Minibinder variants against a pyridine nucleotide-disulfide oxidoreductase

The starting design is a 94-residue helical minibinder set against a pyridine nucleotide-disulfide oxidoreductase from Actinomycetes, or possibly one domain of it. All structures and binding outcomes here are computed, and none is measured.

Target sequence: MTISADDVRRLLASDVADPVLVLIQGHTDVVPAGRLDTDDYRGALRVISKSDLIGQTDGAQLSEQQMAEEAAKLDSEISNLGA

Starting design: SSPEEIEERKYLKEASKDMIKFLEKRVDKVQGLEAFKQNLLKLLKYDLPLPTMRMTFVLVYNRSISVLKRAGAMTGEAEKKLKEIKNKYPKIFQ

A model of the two together, with the target as the first chain:
Amino acid sequence: MTISADDVRRLLASDVADPVLVLIQGHTDVVPAGRLDTDDYRGALRVISKSDLIGQTDGAQLSEQQMAEEAAKLDSEISNLGA
Amino acid sequence: SSPEEIEERKYLKEASKDMIKFLEKRVDKVQGLEAFKQNLLKLLKYDLPLPTMRMTFVLVYNRSISVLKRAGAMTGEAEKKLKEIKNKYPKIFQ
């Protein structure tokens, strides 16, 4: 499971309005924030927005290694679920 | 919907209400917490699958700690209240 460097890359590369990385039904997606209030996404869990990730990493230009590090942090936070 | 599932759903909703109260006092001061509050409001509004509800709560809990620490807003009071929530609802974290 669950969050990979590819998810971080897709989030940072997204050109939709206010992109948000979500978990929905056991898999990841990158969606515009406005869609998260719709019935189609009622089960979606907001993990992190592009703007929040940029603010946490001093900018949007992460190396491949830095993207993997961010993914590992997010994955660790999810992996601490009810063990 | 067995009686055990009904009780677990109620338990998760009560935990979500307590965590929402914690977040509400801090959303104006700390960017990012409003999204976590919205995650939990879905747990009160919809009858989502129990594994999804549990995962949502724990992710919100852990992400709130990370965001508060990064923002310099993990005061002693905030830390104490988060520990109280975890101690009140231990089954969620098992």

The binder sits mainly on its helices 2 and 3. From helix 2, Q38 and N39 lie against target R46, and K42 hydrogen-bonds to the backbone of target Y41 and A44. In the following loop, Y46 meets target R42. From helix 3, M55, T56 and L59 gather around target L45, a strand residue. Further along, N62, R63 and S66 engage E77 on a target helix, while R70 reaches target Q56. This design is the first baseline.

1. Once R70→E is made, the binder is predicted to grip the target more loosely than the baseline does. The helix 3 arginine rests on target Q56 and hydrogen-bonds to its backbone, although it lies near the like charge of target K73. The glutamate variant cannot be placed reliably. One possible reason is that a carboxylate cannot donate that hydrogen bond. R70 stays.

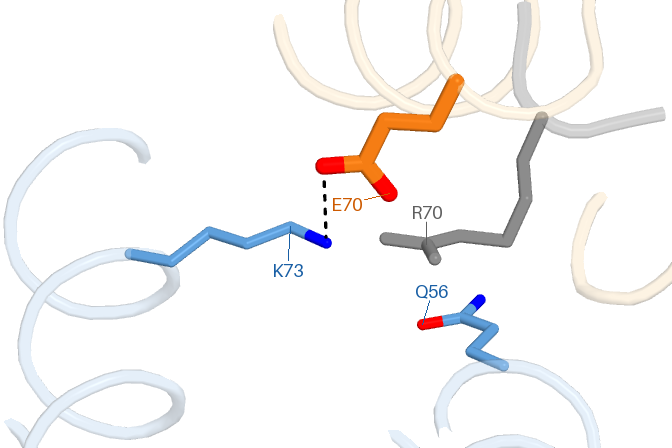
R70→E, with the old side chain in gray, the new one in orange, and target Q56 and K73 in blue. In every panel, a dashed line is a polar contact in that particular model; some don't hold up in repeat predictions, and the text doesn't count them.

2. As a variant of the baseline, K42→D is a far stronger predicted binder. This helix 2 position trades its hydrogen bonds to the backbone of target Y41 and A44 for a salt bridge with target R46. With target R42 also nearby, an acid probably suits this positive patch much better than lysine does. K42→D enters the baseline.

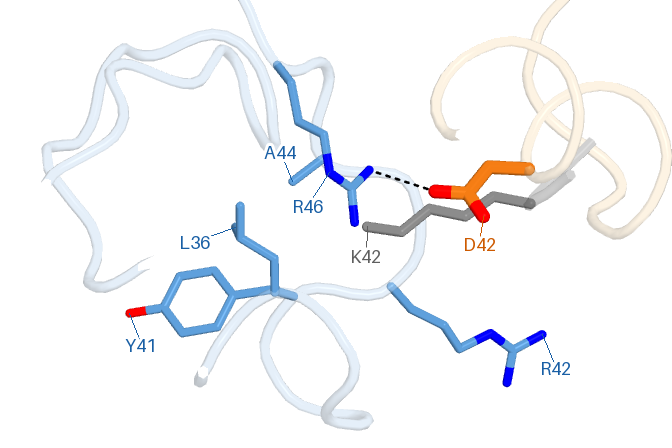
K42→D among target L36, Y41, R42, A44 and R46.

3. A quick pass on N39→Y suggests that it badly hurts predicted binding. The helix 2 asparagine touches target L45 and R46 and hydrogen-bonds to the R46 backbone, whereas tyrosine keeps only the packing against R46. The binder shifts, bringing helix 3 onto target L81, while A35 and Q38 leave target R46 and T56 leaves target L45. The ring is probably too bulky to sit so close to the strand. N39 stays.

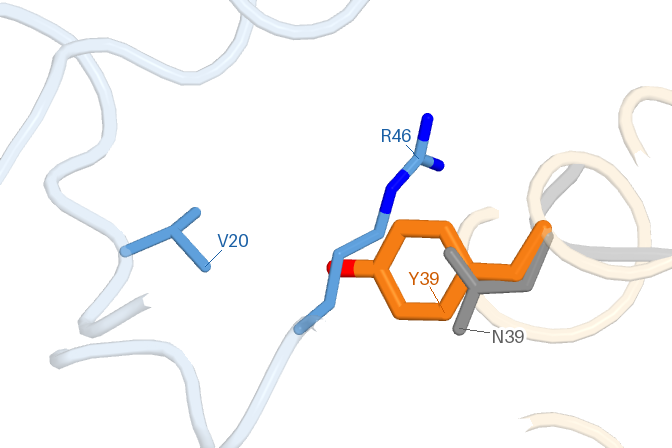
N39→Y near target V20 and R46, with the old binder laid onto the new pose.

4. Following R63→K, the modelled complex is far less stable. Like arginine, lysine reaches from helix 3 to target L74 and E77 and forms a salt bridge with the latter. Elsewhere, the binder gains contact with target G43 and L81, and A35 leaves target R46. These changes do not explain so large a loss, though the broad guanidinium group may fit better than an amine. R63 stays.

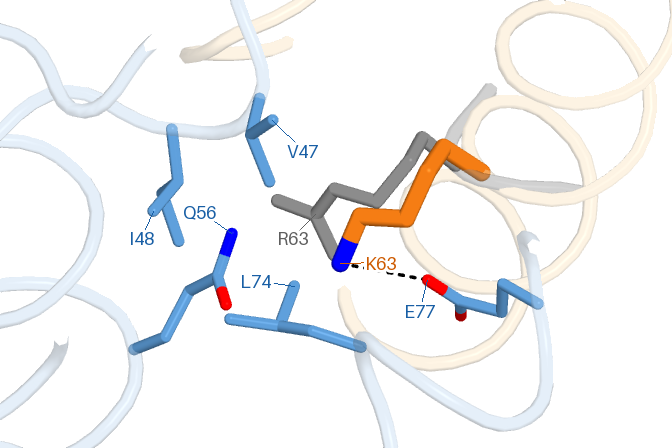
R63→K with target V47, I48, Q56, L74 and E77.

5. The N39→W/Q94→N double substitution sharply reduces predicted affinity. Tryptophan loses the hydrogen bond to the target R46 backbone and the contact with target L45, and the binder shifts much as in variant 3. At the binder's C-terminus, residue 94 loses a faint contact with target N80. The resemblance to N39→Y points to position 39, but neither mutation is isolated. Both are dropped.

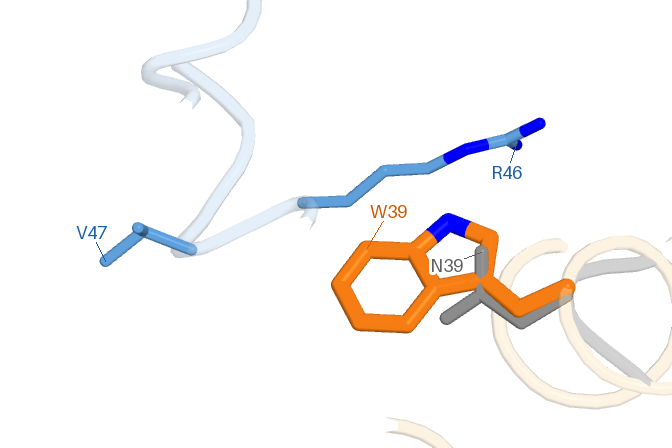
N39→W beside target R46 and V47, with the old binder laid onto the new pose.

6. Basically, N39→Q/N62→L pushes computed binding steeply downward. In the baseline, both asparagines hydrogen-bond to the target backbone, N39 at target R46 and N62, on helix 3, at target E77. Glutamine may place its amide too far out, and the leucine side chain cannot hydrogen-bond. No dependable pose emerges, and the loss cannot be divided between the mutations. Neither is kept.

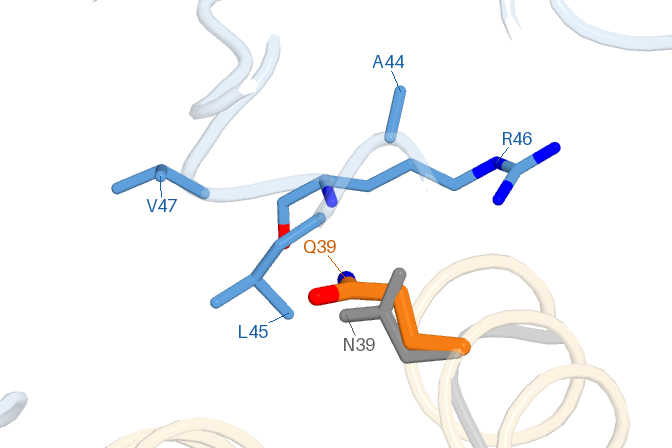
N39→Q near target A44, L45, R46 and V47, with the variant laid onto the earlier design's pose.

7. Once R63→N is made, the binder is expected to hold the target far more loosely. The short, neutral side chain only grazes target E77, losing the salt bridge and the contact with target L74. Nearby, N62 loses its backbone hydrogen bond, and M55 and L59 leave target L45 and V47, respectively. New contacts with target G43, R46 and K73 apparently do not compensate, suggesting that arginine helps seat helix 3. R63 stays.

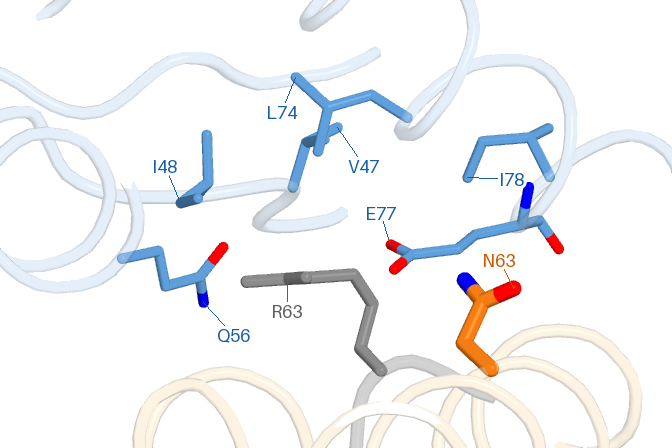
R63→N with target Q56, L74, E77 and I78 among the surrounding residues.

8. As a variant of the baseline, A35→D is predicted to bind about equally well. The helix 2 alanine already touches target R46, and aspartate adds a salt bridge to it. Since binder D42 already pairs with that arginine, another acid may gain little more than it pays to shed water. The baseline keeps A35.

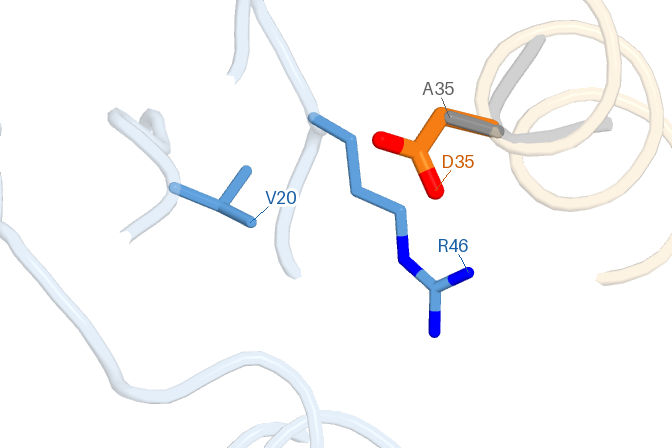
A35→D beside target V20 and R46.

9. On a quick pass, R70→K seems neutral for predicted binding. In the current baseline, arginine hydrogen-bonds to the backbone of target G55 and Q56 and forms a salt bridge with target D58. Lysine retains only the packing and backbone bond at Q56, so the other interactions appear to add little. R70 stays.

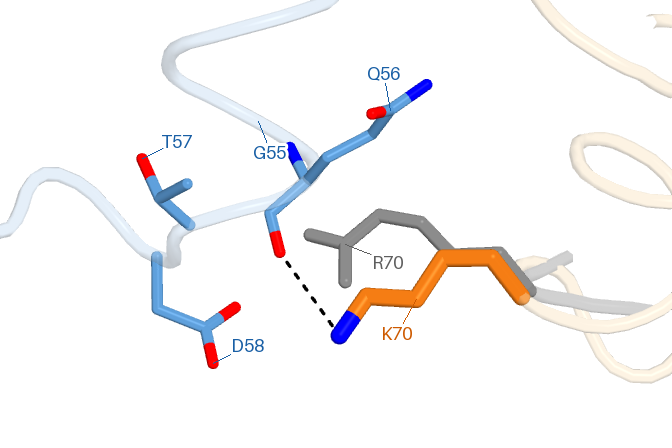
R70→K alongside target G55, Q56, T57 and D58.

10. Following F93→W, the computed complex is about as stable as before. From the binder's C-terminal loop, either ring only brushes target N80, so the larger one seems to find no more surface to cover. The mutation is not carried forward.

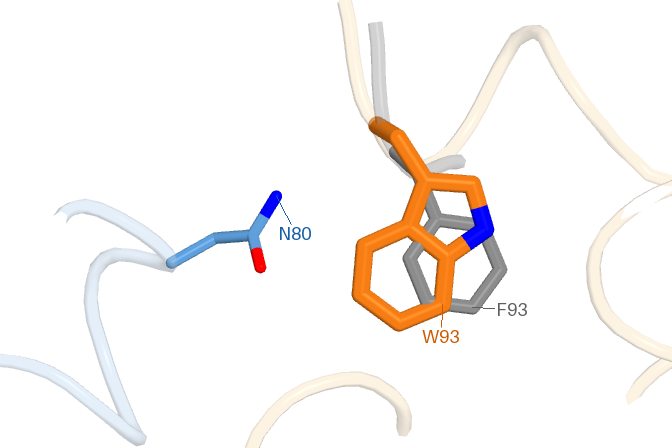
F93→W near target N80.

11. The D42→E/L48→R double substitution greatly reduces predicted affinity. Glutamate preserves the salt bridge with target R46. In the binder loop, a leucine that skims target G43 becomes a positive charge close to target R42, and binder M55 also loses target L45. Repulsion is a plausible cause, but the longer acid at 42 may contribute too. Both are dropped.

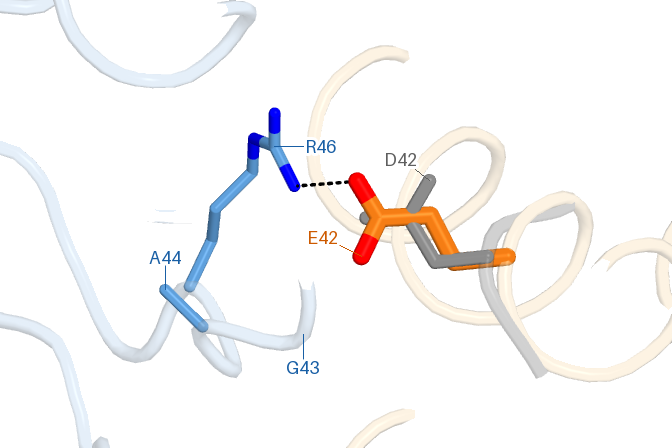
D42→E with target G43, A44 and R46.

12. Basically, F36→L pushes predicted binding upward. The helix 2 phenylalanine makes only glancing contact with target R46 and V47, and leucine just grazes R46. The contacts do not explain the gain, although a smaller side chain might let the helix settle better against the strand. F36→L joins K42→D in the baseline.

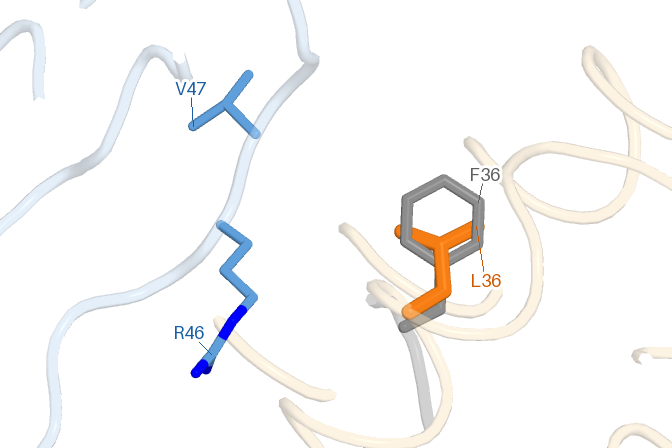
F36→L near target R46 and V47.

13. Once Y46→N/R63→D is made, the modelled grip on the target is far looser. The mutations remove the loop ring that lies against target R42 and replace the salt-bridge partner of target E77 with a like charge. The variant has no trustworthy pose. Position 63 is suspect after variants 4 and 7, but the share due to Y46→N is unknown. Neither is kept.

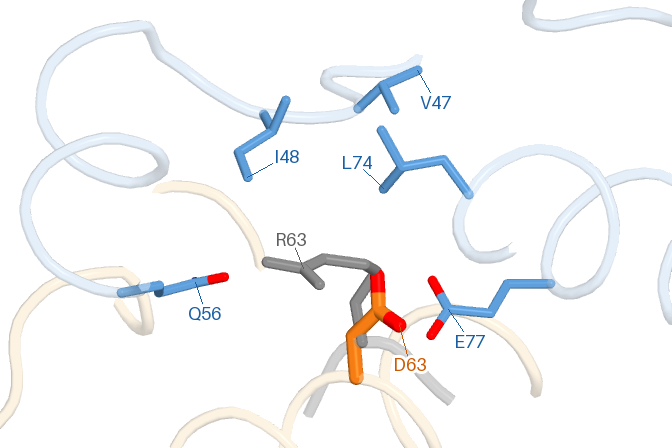
R63→D with target V47, I48, Q56, L74 and E77.

14. As a variant of the baseline, L59→F/R70→F is a stronger predicted binder. On helix 3, F59 keeps leucine's contacts with target L45, V47 and I78 and extends to target E77. F70 gives up a hydrogen bond to target Q56 and lies across both G55 and Q56. Binder L48 gains target G43, while M55 leaves target L45 and R63 loses its packing on target E77 but keeps the salt bridge. One ring may fill the hydrophobic patch better, and the other may cover the flat surface at the glycine, but neither can be credited alone. Both enter the baseline.

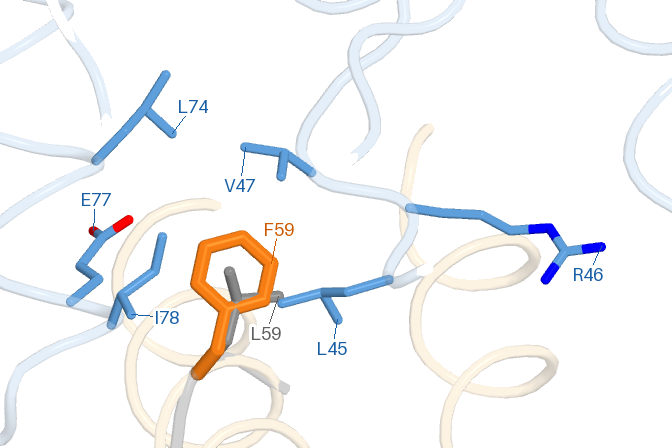
L59→F among target L45, R46, V47, L74, E77 and I78.

15. A quick pass on K86→L shows little change in predicted binding. The helix 4 lysine only just reaches target A83, and leucine makes no lasting target contact. Binder L48 also comes off target G43 at no evident cost, so both contacts look peripheral. K86 stays.

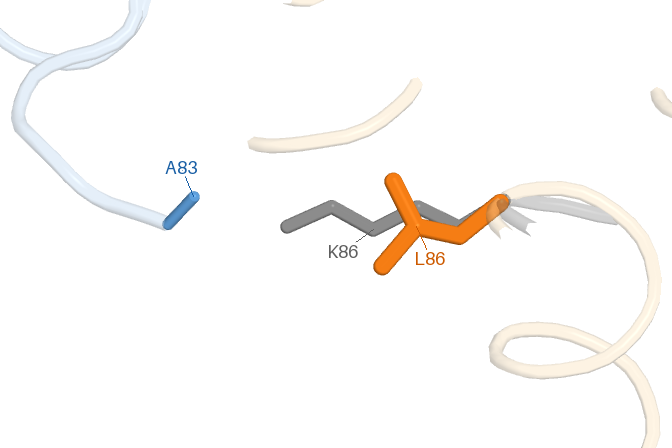
K86→L near target A83.

16. Following F70→W, the modelled complex is about equally stable. Tryptophan covers target G55 and Q56 just as phenylalanine does, suggesting a site that has room for a larger ring but gains nothing from it. F70 stays.

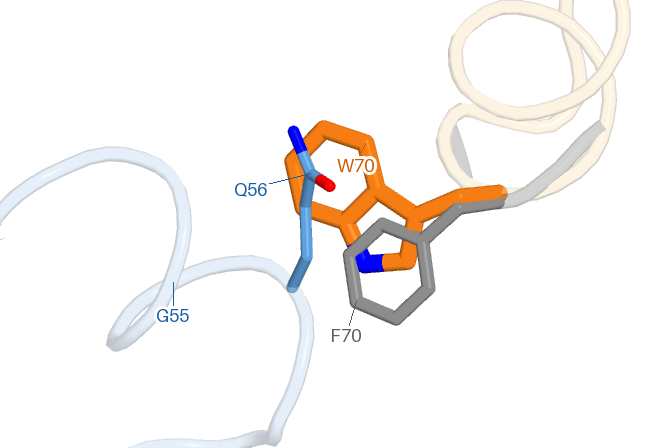
F70→W against target G55 and Q56.

The best design overall is variant 14, which carries F36→L/K42→D/L59→F/R70→F. It is predicted to bind far better than the start, and its interface is modelled with confidence.

Final design: SSPEEIEERKYLKEASKDMIKFLEKRVDKVQGLEALKQNLLDLLKYDLPLPTMRMTFVFVYNRSISVLKFAGAMTGEAEKKLKEIKNKYPKIFQ

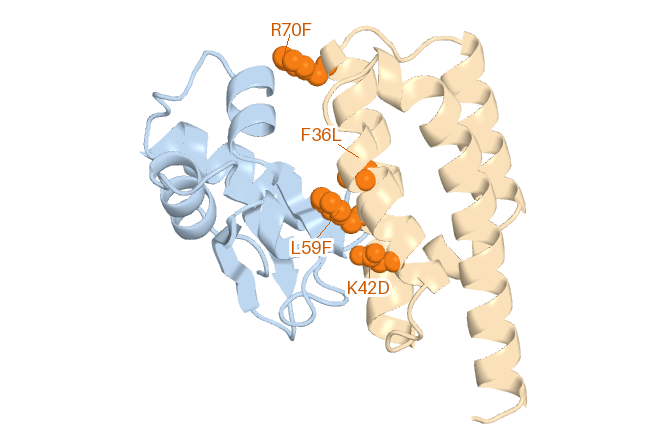
The whole final complex, with the target in pale blue, the binder in pale orange, and side chains that differ from the start as orange spheres.

The predictions favor a binder that holds target R46 and E77 with polar side chains and covers the hydrophobic surface between them. On helix 2, that means aspartate at 42 to pair with target R46 and a compact asparagine at 39 to reach its backbone, with leucine preferred over phenylalanine at 36. On helix 3, it means arginine at 63 against target E77, which N62 and S66 also hydrogen-bond in the best design. Phenylalanines at 59 and 70 are favored as a pair, the first over target L45, V47 and I78 and the second over target G55 and Q56, where tryptophan serves about as well.

The predictions argue against large rings at 39, glutamate at 70, and replacing R63, even with lysine. Less certainly, they also disfavor a positive charge at 48, near target R42. An extra acid at 35 and the peripheral mutations at 86 and 93 bring no clear predicted gain.